# Shaping a minibinder against a WYL domain-containing protein

The starting design is a 92-residue minibinder that lays a strand, a helix and nearby loops against the strands and loops of its target, a WYL domain-containing protein from Methanoculleus. All structures and binding outcomes here are computed predictions, not measurements.

Target sequence: MSLNLPDTWVKAAVEHVVVQILYRTPEGEIISREVEPDAIAFKGENVASLTGYAHADRALLQCFRPEQIIGFSPTGRQFRPPSGGKWEDLRPLYNSRGLAGRDW

Starting binder sequence: SLRRAQRRVFRQIKRKLKSEEKARRFLDRLRRALRKGGGRIRFRGEDFDLIIRARPYNEPRVSYDEHLENVLEAIEELLDIFDDLEDVEVEE

The binder's second strand, including Phe48 through Arg53, runs along the target's stretch from Asp38 to Lys43. The following loop reaches target Glu36 and Tyr53, while the third helix rests on target Leu61 and Cys63. Each design makes one swap in the parent, the best binder so far.

## 1. I51E

Ile51, in the binder's second strand, rests against target Asp89. Would you agree that I51E makes a better predicted binder than the parent?

Result: Disagree; it is predicted to bind far worse. No reliable bound arrangement emerges. Glutamate probably suffers from bringing a negative charge beside the target's aspartate.

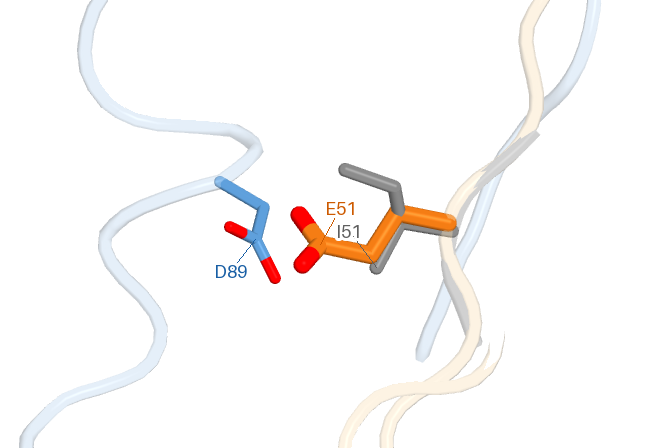
I51E overlaid on the parent's pose near target Asp89, with the old side chain gray, the new one orange and target residues blue. Dashes in these pictures mark polar contacts in a single prediction; the text follows the consensus of the predictions, so the two can differ.

## 2. L78M

Leu78, in the binder's third helix, touches target Cys63. Does predicted binding survive L78M intact?

Result: No, it weakens in the model. Methionine still meets Cys63, and binder Arg53 gains target Gly84 and Gly85, but binder Ile81 loses target Arg65. Branched leucine may seat the helix better than flexible methionine.

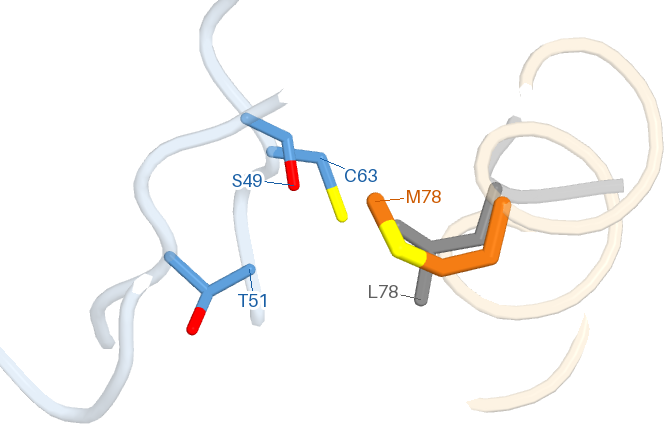
L78M beside target Ser49, Thr51 and Cys63.

## 3. R55I

Binder loop residue Arg55 forms a salt bridge with target Glu36, lies against target Tyr53 with a backbone hydrogen bond to it, and sits near the like-charged target Arg58. Does I at this position, the R55I swap, help or harm?

Result: It harms predicted binding severely, leaving the binder's placement uncertain. Losing the salt bridge likely outweighs any relief from charge repulsion.

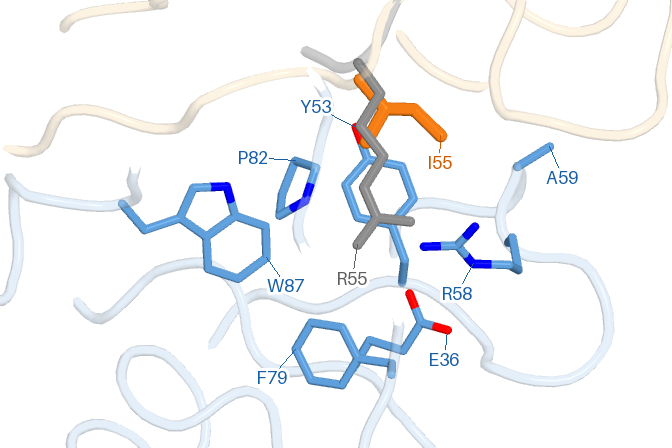
R55I overlaid on the parent's pose near target Glu36, Tyr53 and Arg58.

## 4. R40Y

Arg40, in the binder's first strand, makes a salt bridge with target Asp89. Should R40Y be avoided?

Result: Yes, predicted binding drops sharply, and no convincing complex forms. Neutral tyrosine cannot replace the charge pairing, which may anchor this strand.

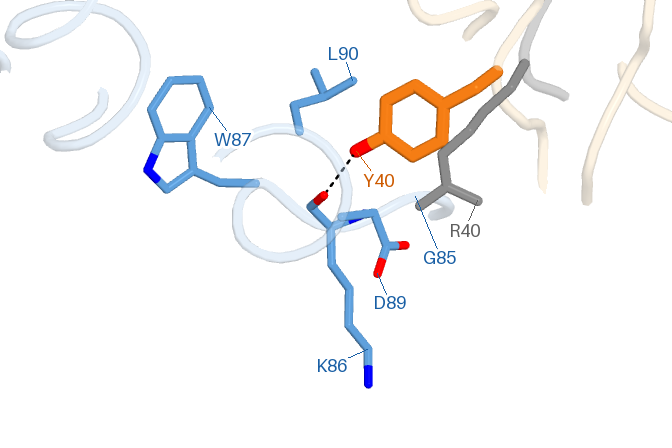
R40Y near target Lys86, Trp87 and Asp89.

## 5. E77M

Glu77, in the binder's third helix, lies against target Cys63. Is the E77M design a stronger or weaker binder than the parent?

Result: Much weaker, by prediction. Methionine keeps Cys63 and reaches target Arg65, which binder Ile81 no longer touches. Glutamate's negative charge may suit the neighborhood of that arginine better than a nonpolar chain does.

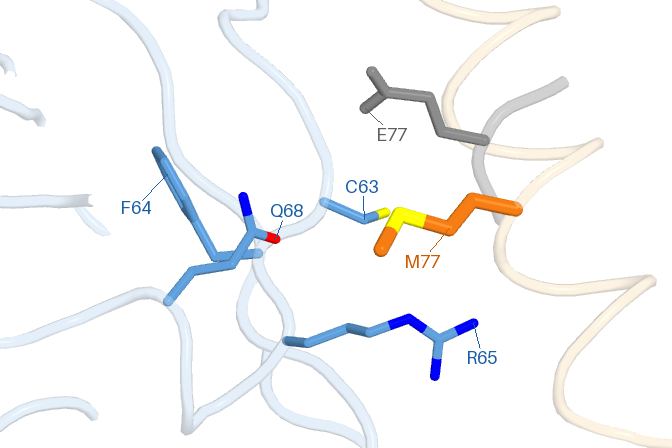
E77M beside target Cys63 and Arg65.

## 6. R53E

Arg53, in the binder's second strand, hydrogen-bonds through its backbone to target Asp38 and Tyr53 and leans on target Pro82 and Trp87. Does binding rise after R53E?

Result: No, predicted binding falls steeply, with no dependable pose. Glutamate is shorter than arginine and is probably repelled by Asp38.

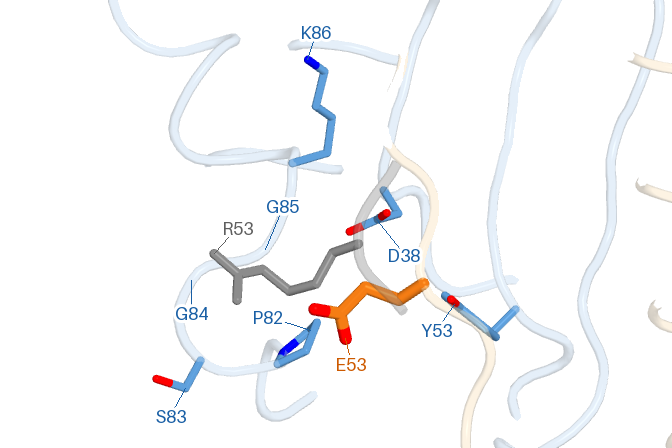
R53E among target Asp38, Tyr53 and Pro82.

## 7. N70V

Asn70, in the binder's third helix, only grazes target Ala59, Leu60 and Leu61. The claim is that N70V improves predicted binding. Agree or disagree?

Result: Disagree; predicted binding is far worse, and the binder finds no clear placement. Such light contacts do not explain the loss, though valine's poor fit in helices may contribute.

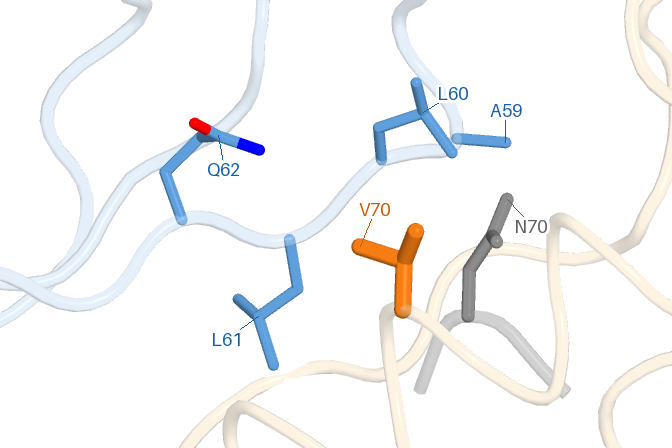
N70V near target Ala59, Leu60 and Leu61.

## 8. R55W

The parent's loop residue Arg55 pairs with target Glu36 and contacts target Tyr53. Does binding come through R55W intact?

Result: No, it is predicted to weaken greatly. Tryptophan keeps the Tyr53 contacts and spreads over target Arg58, Arg80, Pro81, Pro82 and Trp87, while binder Glu59 pairs with target Arg58. The Glu36 salt bridge is gone, however, and broader packing apparently cannot replace it.

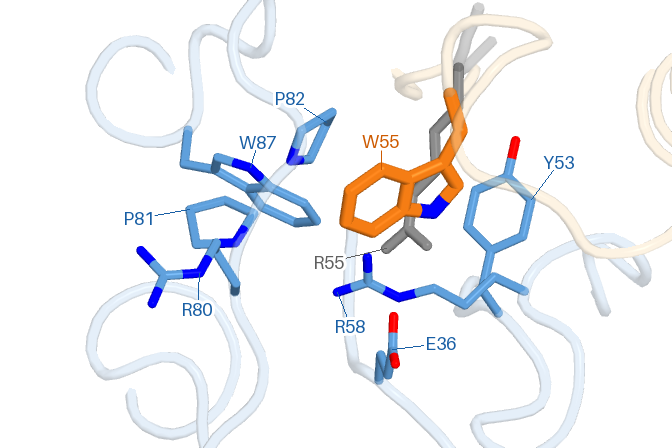
R55W among target Glu36, Tyr53, Arg58 and Trp87.

## 9. R53V

Binder strand residue Arg53 reaches target Pro82 and Trp87 while its backbone bonds to target Asp38 and Tyr53. Put plainly, does R53V help or harm?

Result: It does great harm to modelled binding. Valine keeps both backbone bonds but packs only against Asp38, and binder Ile52 and Glu77 lose their target contacts. The side chain's reach seems to matter alongside the backbone pairing.

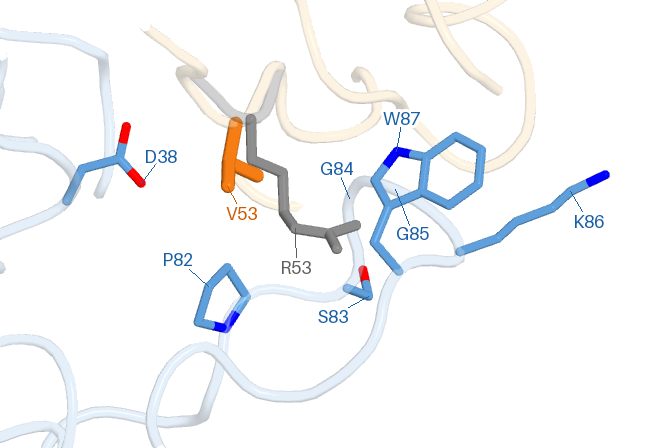
R53V near target Asp38, Pro82 and Trp87.

## 10. I52L

Ile52, in the binder's second strand, sits on target Ala39. Is I52L a swap to avoid?

Result: Yes, predicted binding drops. Leucine meets target Thr51 instead, while binder Ile51 loses target Asp89 and binder Glu77 loses target Cys63. Isoleucine's particular shape likely seats the strand better, although the two residues are the same size.

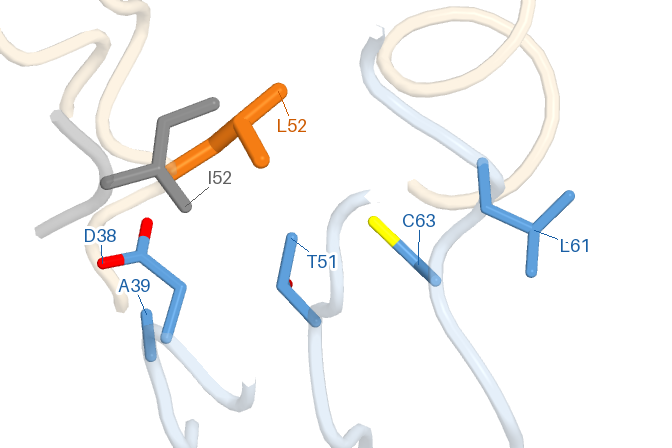
I52L beside target Ala39 and Thr51.

## 11. F48V

Phe48, in the binder's second strand, lies against target Lys43. Is the F48V design stronger or weaker than the parent?

Result: Weaker in predicted binding. Valine gives up Lys43 and merely brushes target Arg97, and binder Ile81 loses target Arg65. The larger ring probably covers the lysine's hydrocarbon stem in a way valine cannot.

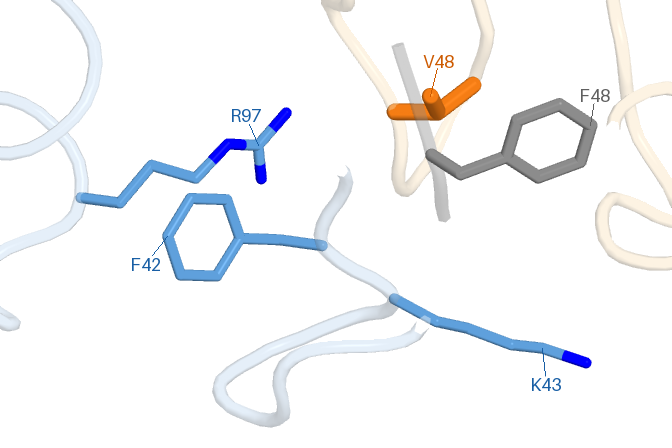
F48V near target Phe42, Lys43 and Arg97.

## 12. E77D

Binder helix residue Glu77 touches target Cys63. Does binding rise after E77D, which keeps the charge on a shorter chain?

Result: No, computed binding falls a long way, and no trustworthy pose remains. Charge alone appears insufficient. Together with E77M, this suggests the position needs glutamate's combination of charge, length and helix preference.

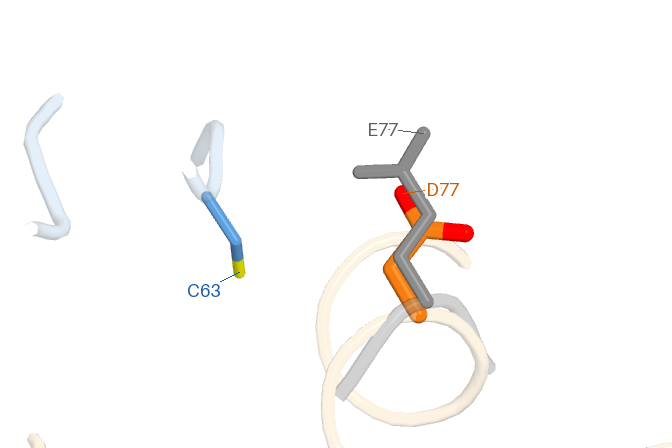
E77D beside target Cys63.

## 13. L50F

Leu50, in the binder's second strand, rests on target Ala41. Would you agree that L50F makes a better predicted binder than the parent?

Result: Agree, it is predicted to bind better and becomes the parent. Phenylalanine keeps the Ala41 contact, and binder Arg53 gains target Gly85. The ring plausibly fills more of the space above the small alanine.

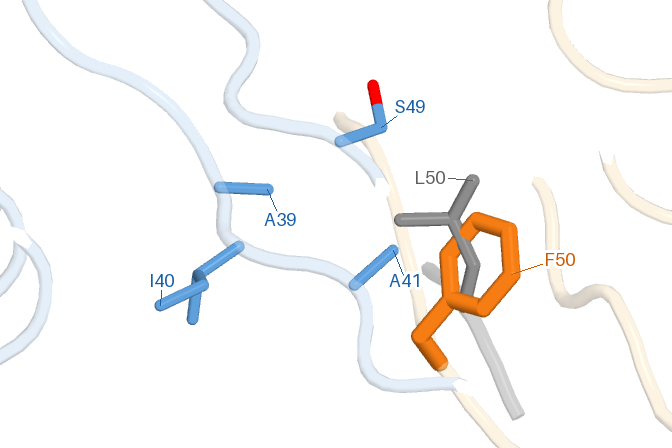
L50F beside target Ala39, Ala41 and Ser49.

## 14. F82H

Phe82, in a binder loop, touches target Ala41, Lys43 and Ala48. Does binding survive F82H intact?

Result: No, predicted binding weakens drastically. Histidine retains only Lys43, although binder Pro56 and Arg61 gain contacts elsewhere. The two alanines likely form a nonpolar patch ill suited to a smaller, more polar ring.

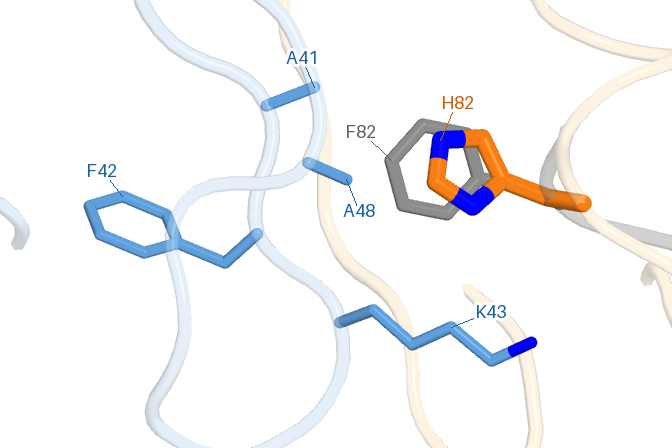
F82H beside target Ala41, Lys43 and Ala48.

## 15. G38L

Gly38, in a binder loop, makes only glancing contact with target Gly84. Does G38L help or harm?

Result: It harms predicted binding. Leucine hardly reaches target Lys86, and binder Arg55 loses a hydrogen bond to the backbone of target Arg58. The loop may need glycine's freedom to bend, and the added bulk buys little packing.

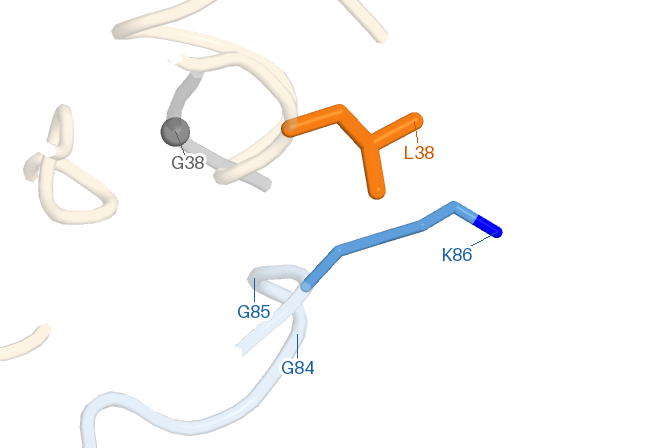
G38L near target Gly84, Gly85 and Lys86.

## 16. V62S

Val62, in a binder loop, leans on target Ala59. Should V62S be avoided?

Result: No, it boosts predicted binding, and this design, which also carries L50F, becomes the parent. Serine only skims Ala59 and binder Arg53 loses target Gly85, but binder Arg61 gains a hydrogen bond to the backbone of target Ala56. A smaller, polar residue may let the loop settle into that bond.

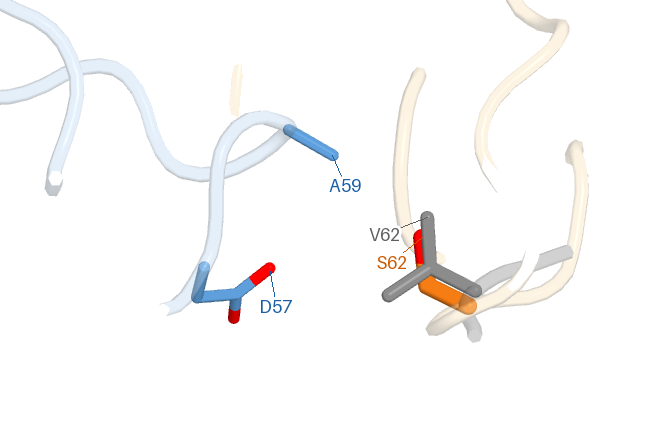
V62S beside target Asp57 and Ala59.

## 17. I52T

The parent's strand residue Ile52 still covers target Ala39. Is the I52T design a stronger or weaker binder?

Result: Far weaker in the prediction, with no well-defined complex. Threonine branches like isoleucine but is smaller and polar. Taken with I52L, this suggests that both shape and nonpolar bulk count here.

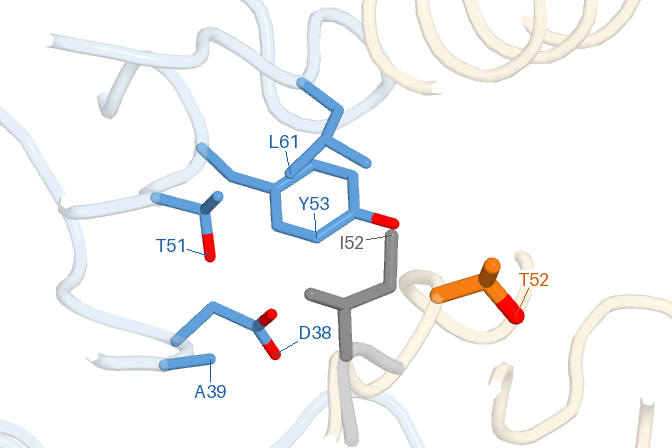
I52T overlaid on the parent's pose near target Ala39, Thr51 and Leu61.

## 18. R53M

Binder strand residue Arg53 now lies against target Asp38 and Trp87, with backbone bonds to target Asp38 and Tyr53. Does binding rise after R53M?

Result: No, predicted binding falls sharply. Methionine keeps the backbone bonds and Asp38 contact but trades Trp87 for target Lys86. Binder Ile51 and Glu77 lose contacts, and binder Asp84 loses its salt bridge with target Lys43. Arginine's length and positive charge probably both matter.

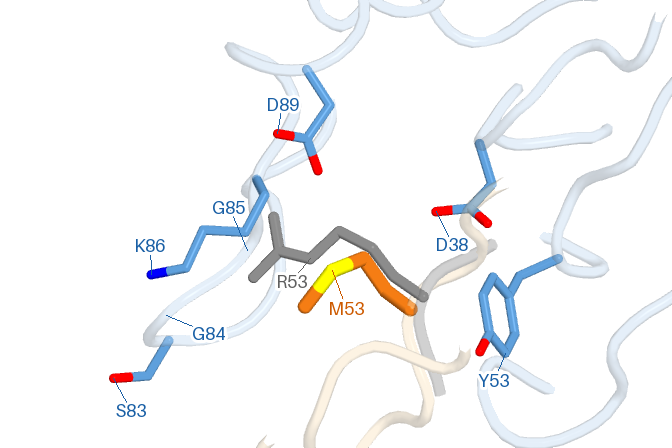
R53M among target Asp38, Tyr53 and Lys86.

## 19. I51M

Binder strand residue Ile51 contacts target Asp89. The claim is that I51M beats the parent in predicted binding. Agree or disagree?

Result: Disagree; it is expected to bind far worse. Methionine shifts to target Lys86, and binder Ile52 loses target Ala39. Since this neutral swap fails as I51E does, isoleucine's strand-favoring branched shape is likely important.

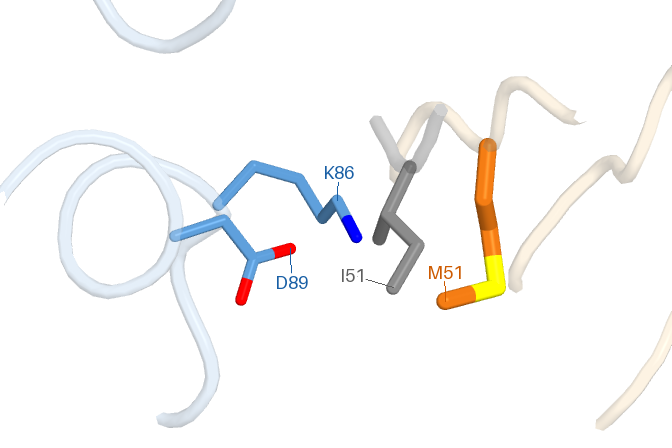
I51M near target Lys86 and Asp89.

## What this target wants

The best design is design 16, which carries L50F and V62S and is predicted to bind far better than the start, with a confidently modelled interface.

Final binder sequence: SLRRAQRRVFRQIKRKLKSEEKARRFLDRLRRALRKGGGRIRFRGEDFDFIIRARPYNEPRSSYDEHLENVLEAIEELLDIFDDLEDVEVEE

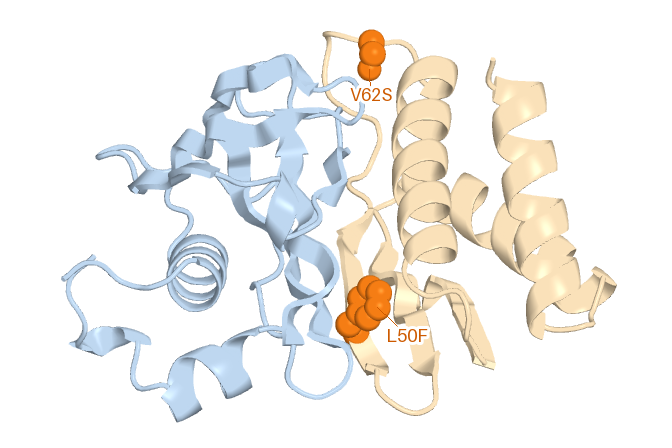
The final complex, with the target pale blue, the binder pale orange and the L50F and V62S side chains as orange spheres.

The predictions favor a largely nonpolar second strand, with binder Phe50 over target Ala41, binder Ile52 on target Ala39 and a branched Ile51 between them. They also favor aromatic rings at binder Phe48 and Phe82, the latter covering target Ala41 and Ala48.

The target's acidic residues appear to call for arginines. Binder Arg40 pairs with target Asp89, binder Arg55 pairs with target Glu36, and binder Arg53 lies against target Asp38 and Trp87.

In the binder's third helix, the predictions favor keeping Asn70 near target Leu60, and Glu77 and Leu78 against target Cys63. Small residues suit the binder's loops at Gly38 and Ser62.

The swaps to avoid, by prediction, are those that remove these arginines, reshape the strand's isoleucines, or replace the aromatic rings with smaller or more polar groups. Even conservative changes such as I52L, E77D and L78M cost modelled binding.